Designing a minibinder for a Herminiimonas MPN family protein

The target is a Mov34/MPN/PAD-1 family protein from Herminiimonas, possibly a single domain of it.

Target sequence: MTALHRWMWHWSDLDVTLYVHTSVASFFENHRQEQGGHERGGQLFVDVTRPNGLWLVEATGPHLNDKSGPTWLEMDLKRCREEIEEANARGLRLIGYWHSHPEHVPALSGQDIKSLTKFSQRNTHQLPNPLAVIVGRSLSPEGIRAWIYQKRKALLAEHIEQNDGQNKF

The starting design is a 74-residue minibinder: MTEVQKMIAAFLLIFANNYADDDYDKKFVKKFLKAAEEVADDPEEKKKIQALQADYDTYSFEEFVKKLKEAFGL

Predicted structure:
């Protein structure tokens, strides 16, 4: 069976839908922050050559050279550049990043919004509207959430299950 | 929106910030246009994609983005 999405994230204000490939969905579910652990994170890559538009097809894992604490993460710049170059060579493009949070249902803090603002300002030419995915500890759909940063705001996605609405009879 | 329009909108979301002339990846654009042509059911959309396939290599990225927006009303 070829690639399927596990769920979608939809932003009504932007009329944008992001299809989350099953491998990436599983990746997030396997990277919840451990009890007493530090934040972990990586980069997110999309494939726009698939049907229906935007597909989240790759997430990179934590790296030994990253710096972190229980509530903060600083990814190593060299690994980030190498990951982007390798992904670009495969026809994929950076859309944003993910990181874990110690709470069950993640929410963006004021500090998270400041970080997205700085990221957007530094990357206006490459990625002014970054995606942020936060992986919390809850096993419910609310435990893994996505935002797109636009115009100094972080817009929360609606979670849409792949099979929701099918077979309701 | 048609499947092609969804693909074009996604492309524009990701790559609008590459509007500067320097990082135009024509090999990637060729692959993108081929993928869009393969999903096109509407003959008029297919013709628009085919015109871009013939000419994209002669455009700057800024011109290519402008042509995409004009062709698909985006």

The site combines target strand residues, including Val16, Val46, Leu54, Arg93 and Ile95, with the loop from Val48 to Gly53. The binder meets it mainly through its first two helices. All structures here, and all verdicts on binding, come from computation rather than measurement. Each candidate is compared with the working design, the best so far, and every change is to the binder.

1. Ala10→Lys replaces a helix 1 residue resting on the target's Gly53 and Leu54. Binding is predicted to suffer, and the change is dropped. No reliable pose emerges, perhaps because a long, charged side chain cannot fit where a methyl group sat.

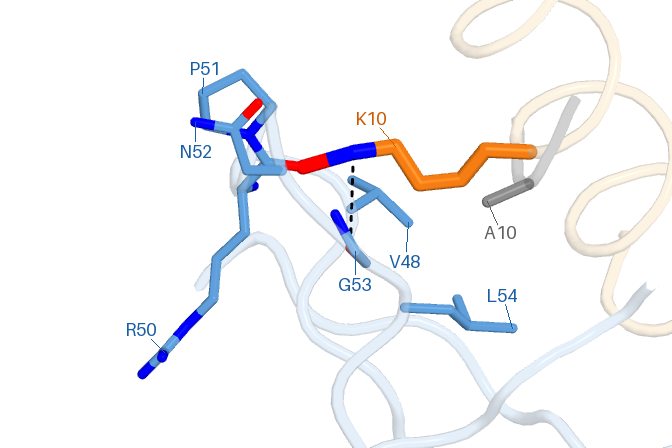
Ala10→Lys near the target's Gly53 and Leu54, with the old side chain gray, the new one orange and target residues blue. In every panel, a dashed line is a polar contact in that particular model; the discussion ignores those that don't recur across predictions.

2. Val39→Phe alters a helix 2 residue that grazes the target's Pro51. The candidate is predicted to bind much as before and is not kept. The ring does settle against Pro51, but this contact apparently adds little.

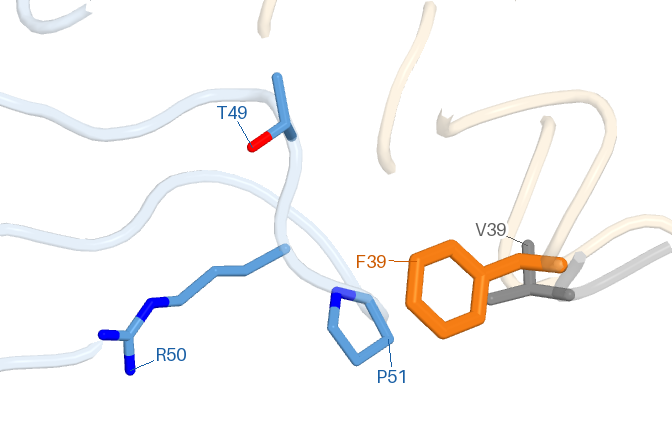
Val39→Phe beside the target's Thr49, Arg50 and Pro51.

3. Phe11→Ile in helix 1 accompanies Asp25→Trp in a loop. Phe11 brushes the target's Val48, while Asp25 forms a salt bridge with its Arg93. This is probably a worse binder, and both changes are discarded. The complex cannot be modelled confidently. Tryptophan cannot supply the salt bridge, but either change could be responsible.

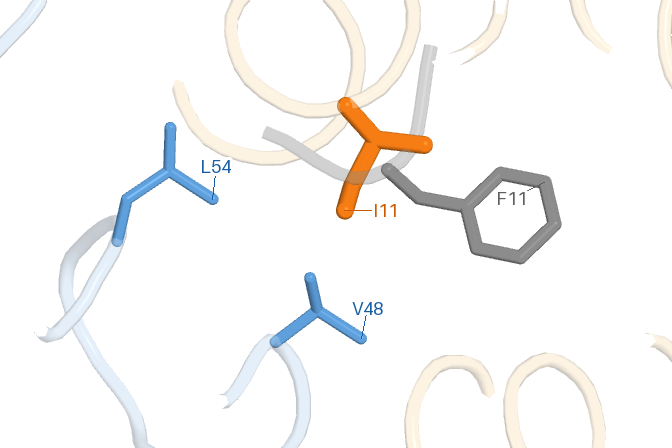
Phe11→Ile near the target's Val48 and Leu54.

4. Leu13→Phe enlarges a helix 1 residue lying against the target's Val16. In the model this looks like a large improvement, and it becomes the working design. Phe13 reaches the target's Leu54 and Ile148 as well as Val16, suggesting that the broad ring covers a hydrophobic patch better than leucine. The binder's Met7 also gains the target's Arg50 and Pro51, and Ala10 gains its Val48.

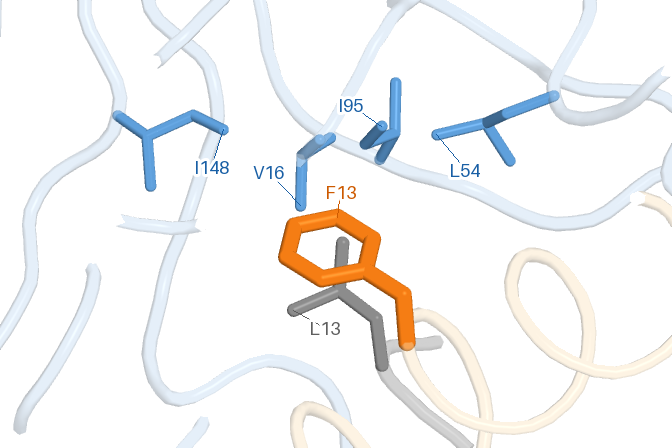
Leu13→Phe among the target's Val16, Leu54, Ile95 and Ile148.

5. Glu3→Ser in helix 1 accompanies Ala16→Gly in a loop. Glu3 leans on the target's Asn52, and Ala16 has no lasting target contact. Predicted affinity increases, and both changes are carried forward. Ser3 hydrogen-bonds to the backbone and side chain of Asn52, while Gly16 skims the target's Pro128. A short hydroxyl side chain may suit Asn52, though the credit cannot be divided.

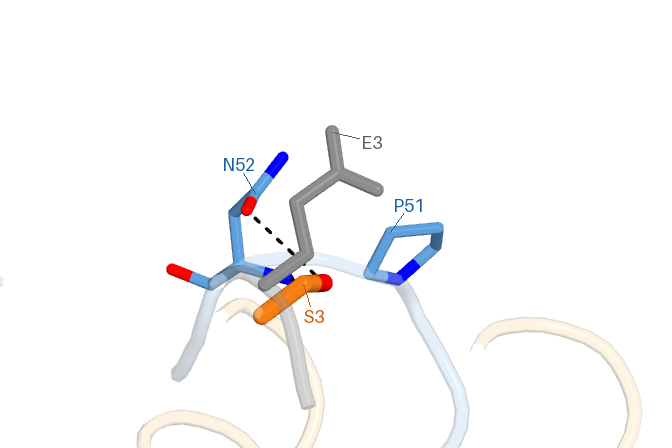
Glu3→Ser beside the target's Pro51 and Asn52.

6. Lys6→Arg and Phe13→Gln both alter helix 1. Lys6 touches the target's Asn52, and Phe13 its Val16, Leu54, Asn129 and Ile148. Predicted binding suffers greatly, so neither is kept. Arg6 retains Asn52, but Gln13 reaches only the target's Leu14 and Val16, and the binder's Ile14 loses the target's Val46 and Arg93. A polar amide on the hydrophobic patch is the likelier cause, though it is not tested alone.

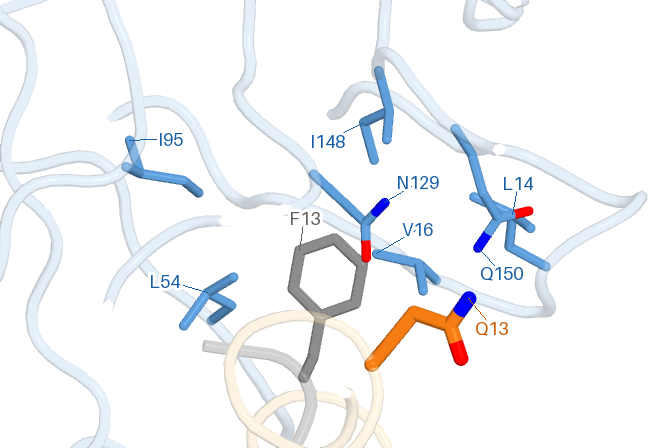
Phe13→Gln with target residues including Leu14, Val16, Leu54 and Ile148.

7. Met7→Val removes a helix 1 side chain spanning the target's Thr49, Arg50 and Pro51, while Asp25→Trp removes the partner of its Arg93. The pair is predicted to bind far worse and is set aside. No dependable pose is found. Valine may be too short to follow the target loop, but the missing salt bridge could matter as much.

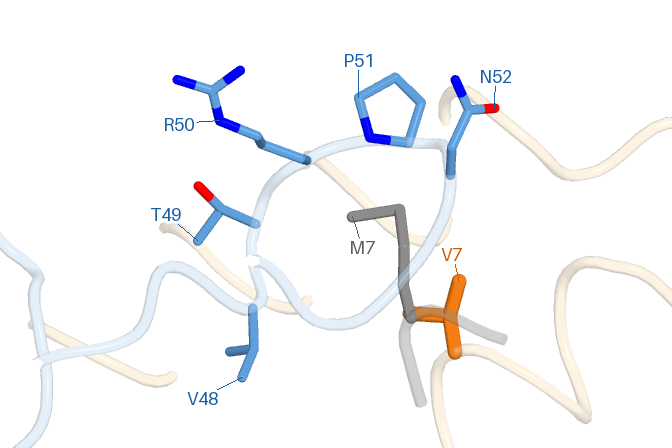
Met7→Val beside the target's loop from Val48 to Asn52.

8. Ser3→His replaces the hydrogen-bond partner of the target's Asn52, and Phe13→Thr the ring over its Val16, Leu54 and Ile148. This is probably a much worse binder, and the working design stands. His3 still hydrogen-bonds to Asn52 and also to the target's Pro51 backbone, whereas Thr13 scarcely reaches Val16 and Leu54. Lost hydrophobic coverage is a plausible, though not isolated, cause.

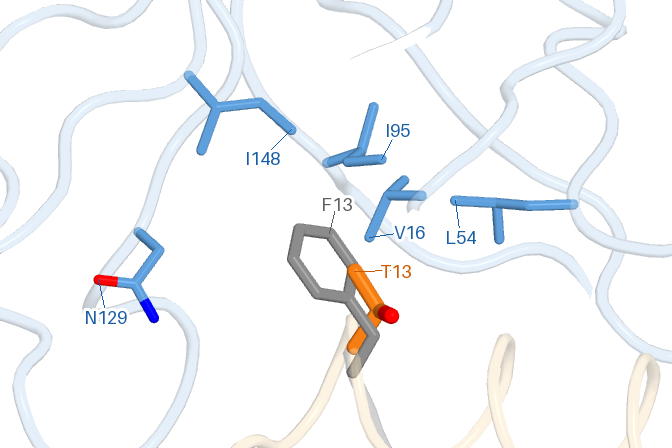
Phe13→Thr near the target's Val16, Leu54 and Ile148.

9. Phe32→Met replaces a helix 2 ring lying on the target's Val48 and Thr49. The prediction is a large step backward, so Phe32 stays. Met32 only grazes Val48, and the binder's Ile14 loses the target's Arg93. A flexible chain, although hydrophobic, seems a poor substitute for this flat ring.

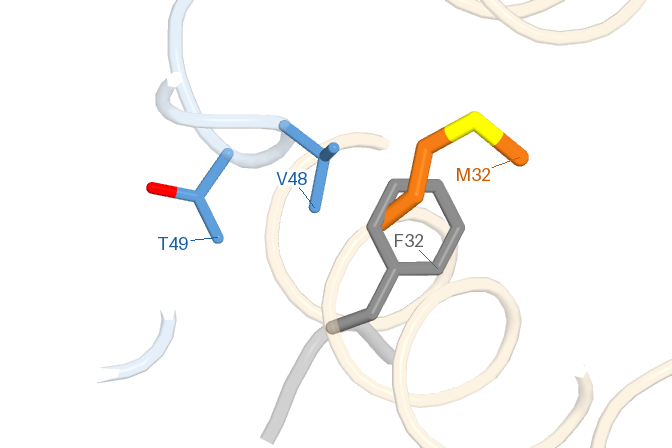
Phe32→Met beside the target's Val48 and Thr49.

10. Ala10→Leu enlarges the residue facing the target's Val48, Gly53 and Leu54. Affinity is expected to fall sharply, and the change is rejected. The model gives no trustworthy pose. Since uncharged leucine fares badly as well as lysine, bulk is probably the obstacle.

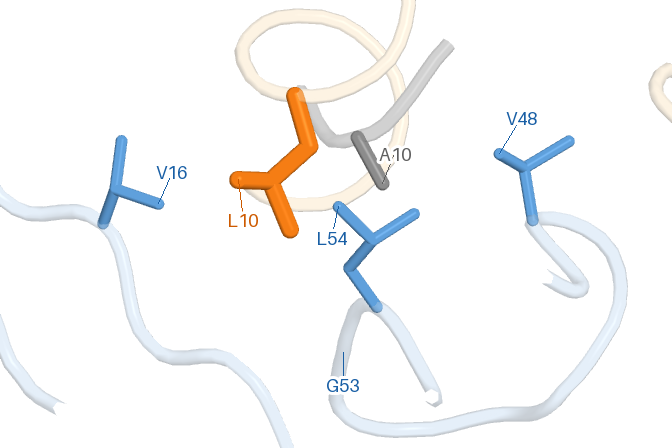
Ala10→Leu near the target's Val48, Gly53 and Leu54.

11. Ala10→Pro alters the same position, together with Phe28→Leu in helix 2, where the ring contacts the target's Val48, Gly91 and Arg93. Modelled binding suffers, and the pair is dropped. Pro10 keeps only Leu54, while Leu28 keeps Val48 and Arg93. The binder's Ser3 loses its hydrogen bonds to the target's Asn52, and Phe13 loses Leu54. Proline, lacking a backbone NH, may distort helix 1, but this candidate alone cannot separate the changes.

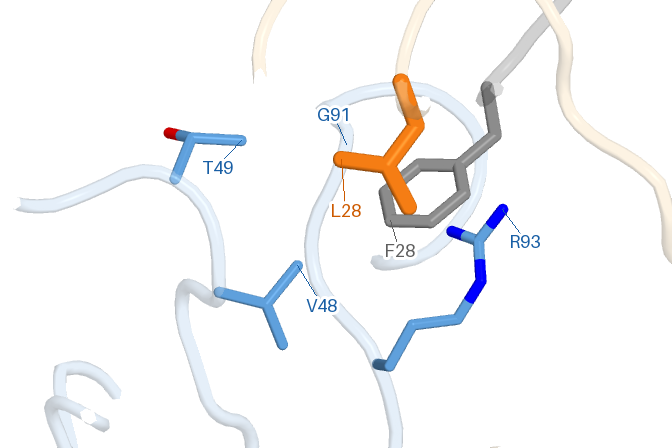
Phe28→Leu near the target's Val48, Gly91 and Arg93.

12. Phe13→Leu restores the starting residue where the ring covers the target's Val16, Leu54, Asn129 and Ile148. The candidate is predicted to bind worse, so Phe13 remains. Leu13 contacts only Asn129, and the binder's Ile14 loses Leu54. This patch seems to need the ring's size and shape as well as its hydrophobicity.

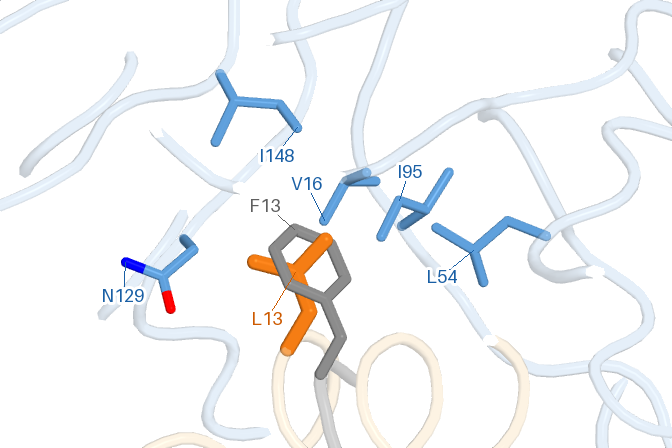
Phe13→Leu among the target's Val16, Leu54, Asn129 and Ile148.

13. Lys6→Tyr alters the residue on the target's Asn52, and Phe32→Tyr the ring on its Val48 and Thr49. The result is probably a far worse binder, and neither change is adopted. No convincing pose is obtained. A bulky ring at 6 or a buried hydroxyl at 32 could interfere, but the cause is unresolved.

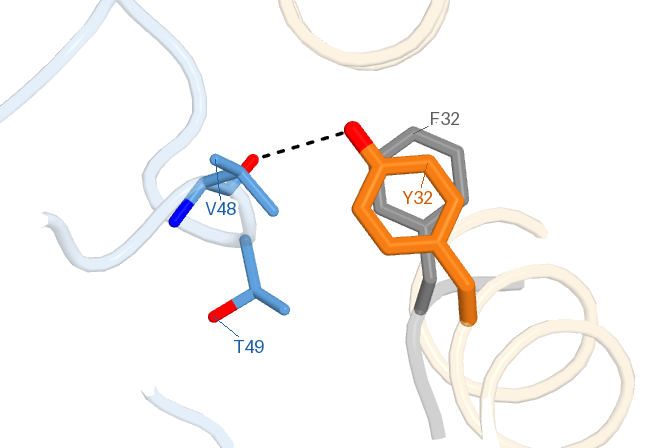
Phe32→Tyr beside the target's Val48 and Thr49.

14. Ala10→Met and Ile14→Asp both fall in helix 1. Ala10 faces the target's Val48, Gly53 and Leu54, and Ile14 its Val46, Leu54, Arg93 and Ile95. The model indicates a large step backward, and both are discarded. The binder cannot be placed with confidence. Methionine may crowd position 10, while aspartate would put a charge among mostly nonpolar groups, and either might suffice.

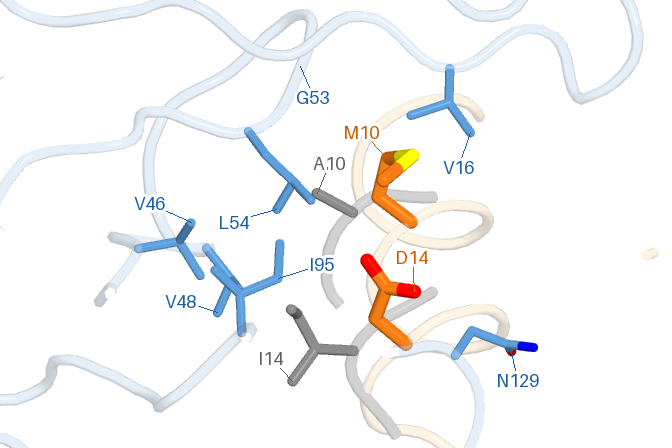
Ile14→Asp and Ala10→Met near the target's Val46, Gly53, Leu54 and Ile95.

15. Phe28→Leu, now alone, replaces the ring on the target's Val48, Gly91 and Arg93. Affinity is expected to increase, and this becomes the working design. Leu28 keeps Val48 and Gly91. The binder's Phe11 and Ile14 gain Val48 and its Lys31 gains the target's Thr49, although Ala10 loses Val48 and Val39 loses Pro51. The smaller side chain may let its neighbours settle around Val48. The result also points to proline as the liability in candidate 11.

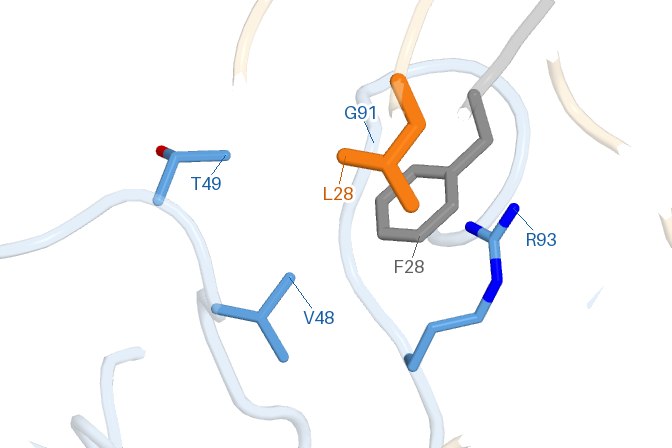
Phe28→Leu with the target's Val48, Thr49, Gly91 and Arg93.

16. Tyr24→Ser shortens a loop residue with no persistent target contact. Binding is predicted to suffer, so Tyr24 stays. Ser24 makes a backbone hydrogen bond to the target's Arg93, which the binder's Leu28 now also touches. These added contacts do not explain the decline.

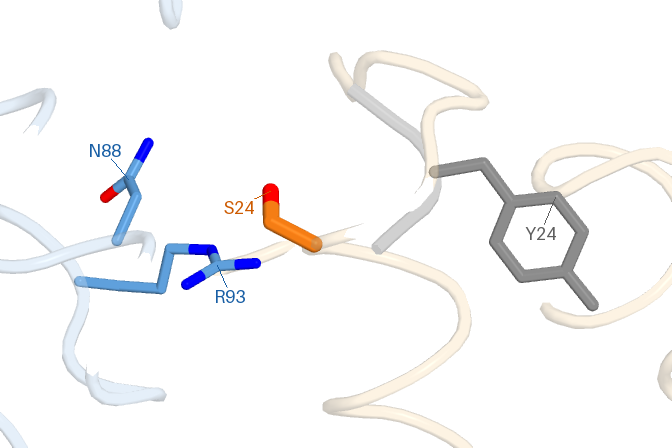
Tyr24→Ser near the target's Asn88 and Arg93, with the old binder laid onto the new pose.

17. Ala10→Gly removes the methyl group against the target's Gly53 and Leu54. The candidate is predicted to bind about as well and is not adopted. Gly10 only brushes Leu54, and the binder's Phe13 trades Leu54 for the target's Ile95. Smallness seems to matter more here than the methyl contact.

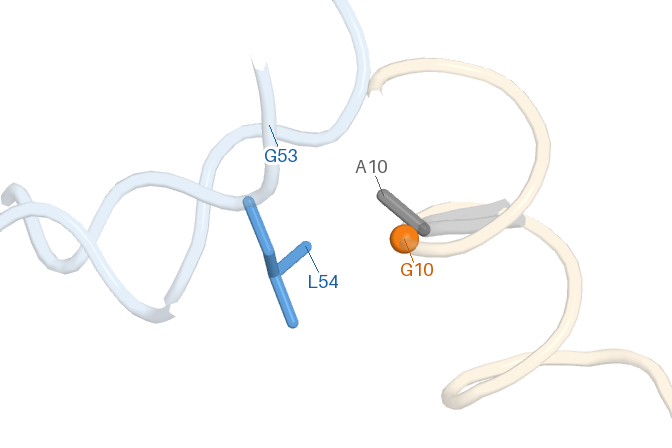
Ala10→Gly beside the target's Gly53 and Leu54.

The best design overall is candidate 15, which carries Glu3→Ser, Leu13→Phe, Ala16→Gly and Phe28→Leu. It has a confidently modelled interface and is predicted to bind far better than the starting design.

Final sequence: MTSVQKMIAAFLFIFGNNYADDDYDKKLVKKFLKAAEEVADDPEEKKKIQALQADYDTYSFEEFVKKLKEAFGL

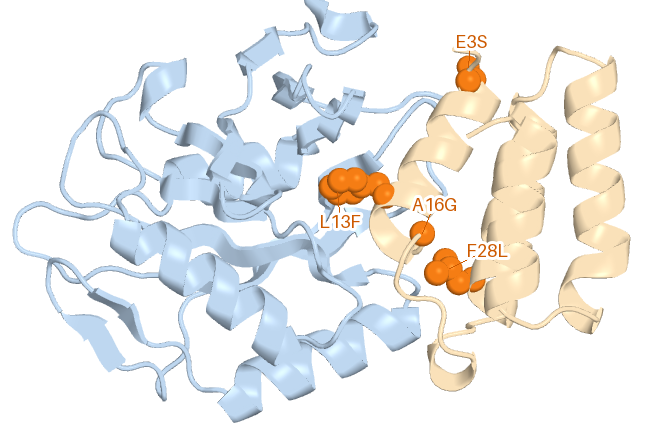
The final complex, with the target pale blue, the binder pale orange and side chains that differ from the start as orange spheres.

Against this target, the predictions favor a closely fitted hydrophobic face. Binder position 13 does best with phenylalanine over the target's Val16, Leu54 and Ile148, and position 10 with alanine or glycine opposite its Gly53 and Leu54. Around the target's Val48, they favor phenylalanine at 32 but the smaller leucine at 28.

Other preferences are less certain because they rest on paired changes: nonpolar Ile14 against the target's Val46 and Ile95, long Met7 along its loop, small polar Ser3 at its Asn52, and acidic Asp25 at its Arg93. The binder's Asn18 and Asp23 hydrogen-bond to the target's Gln126 in the final model but are untested. The predictions argue against bulk or proline at 10, smaller or polar residues at 13, methionine at 32 and serine at 24, even though the last adds a hydrogen bond.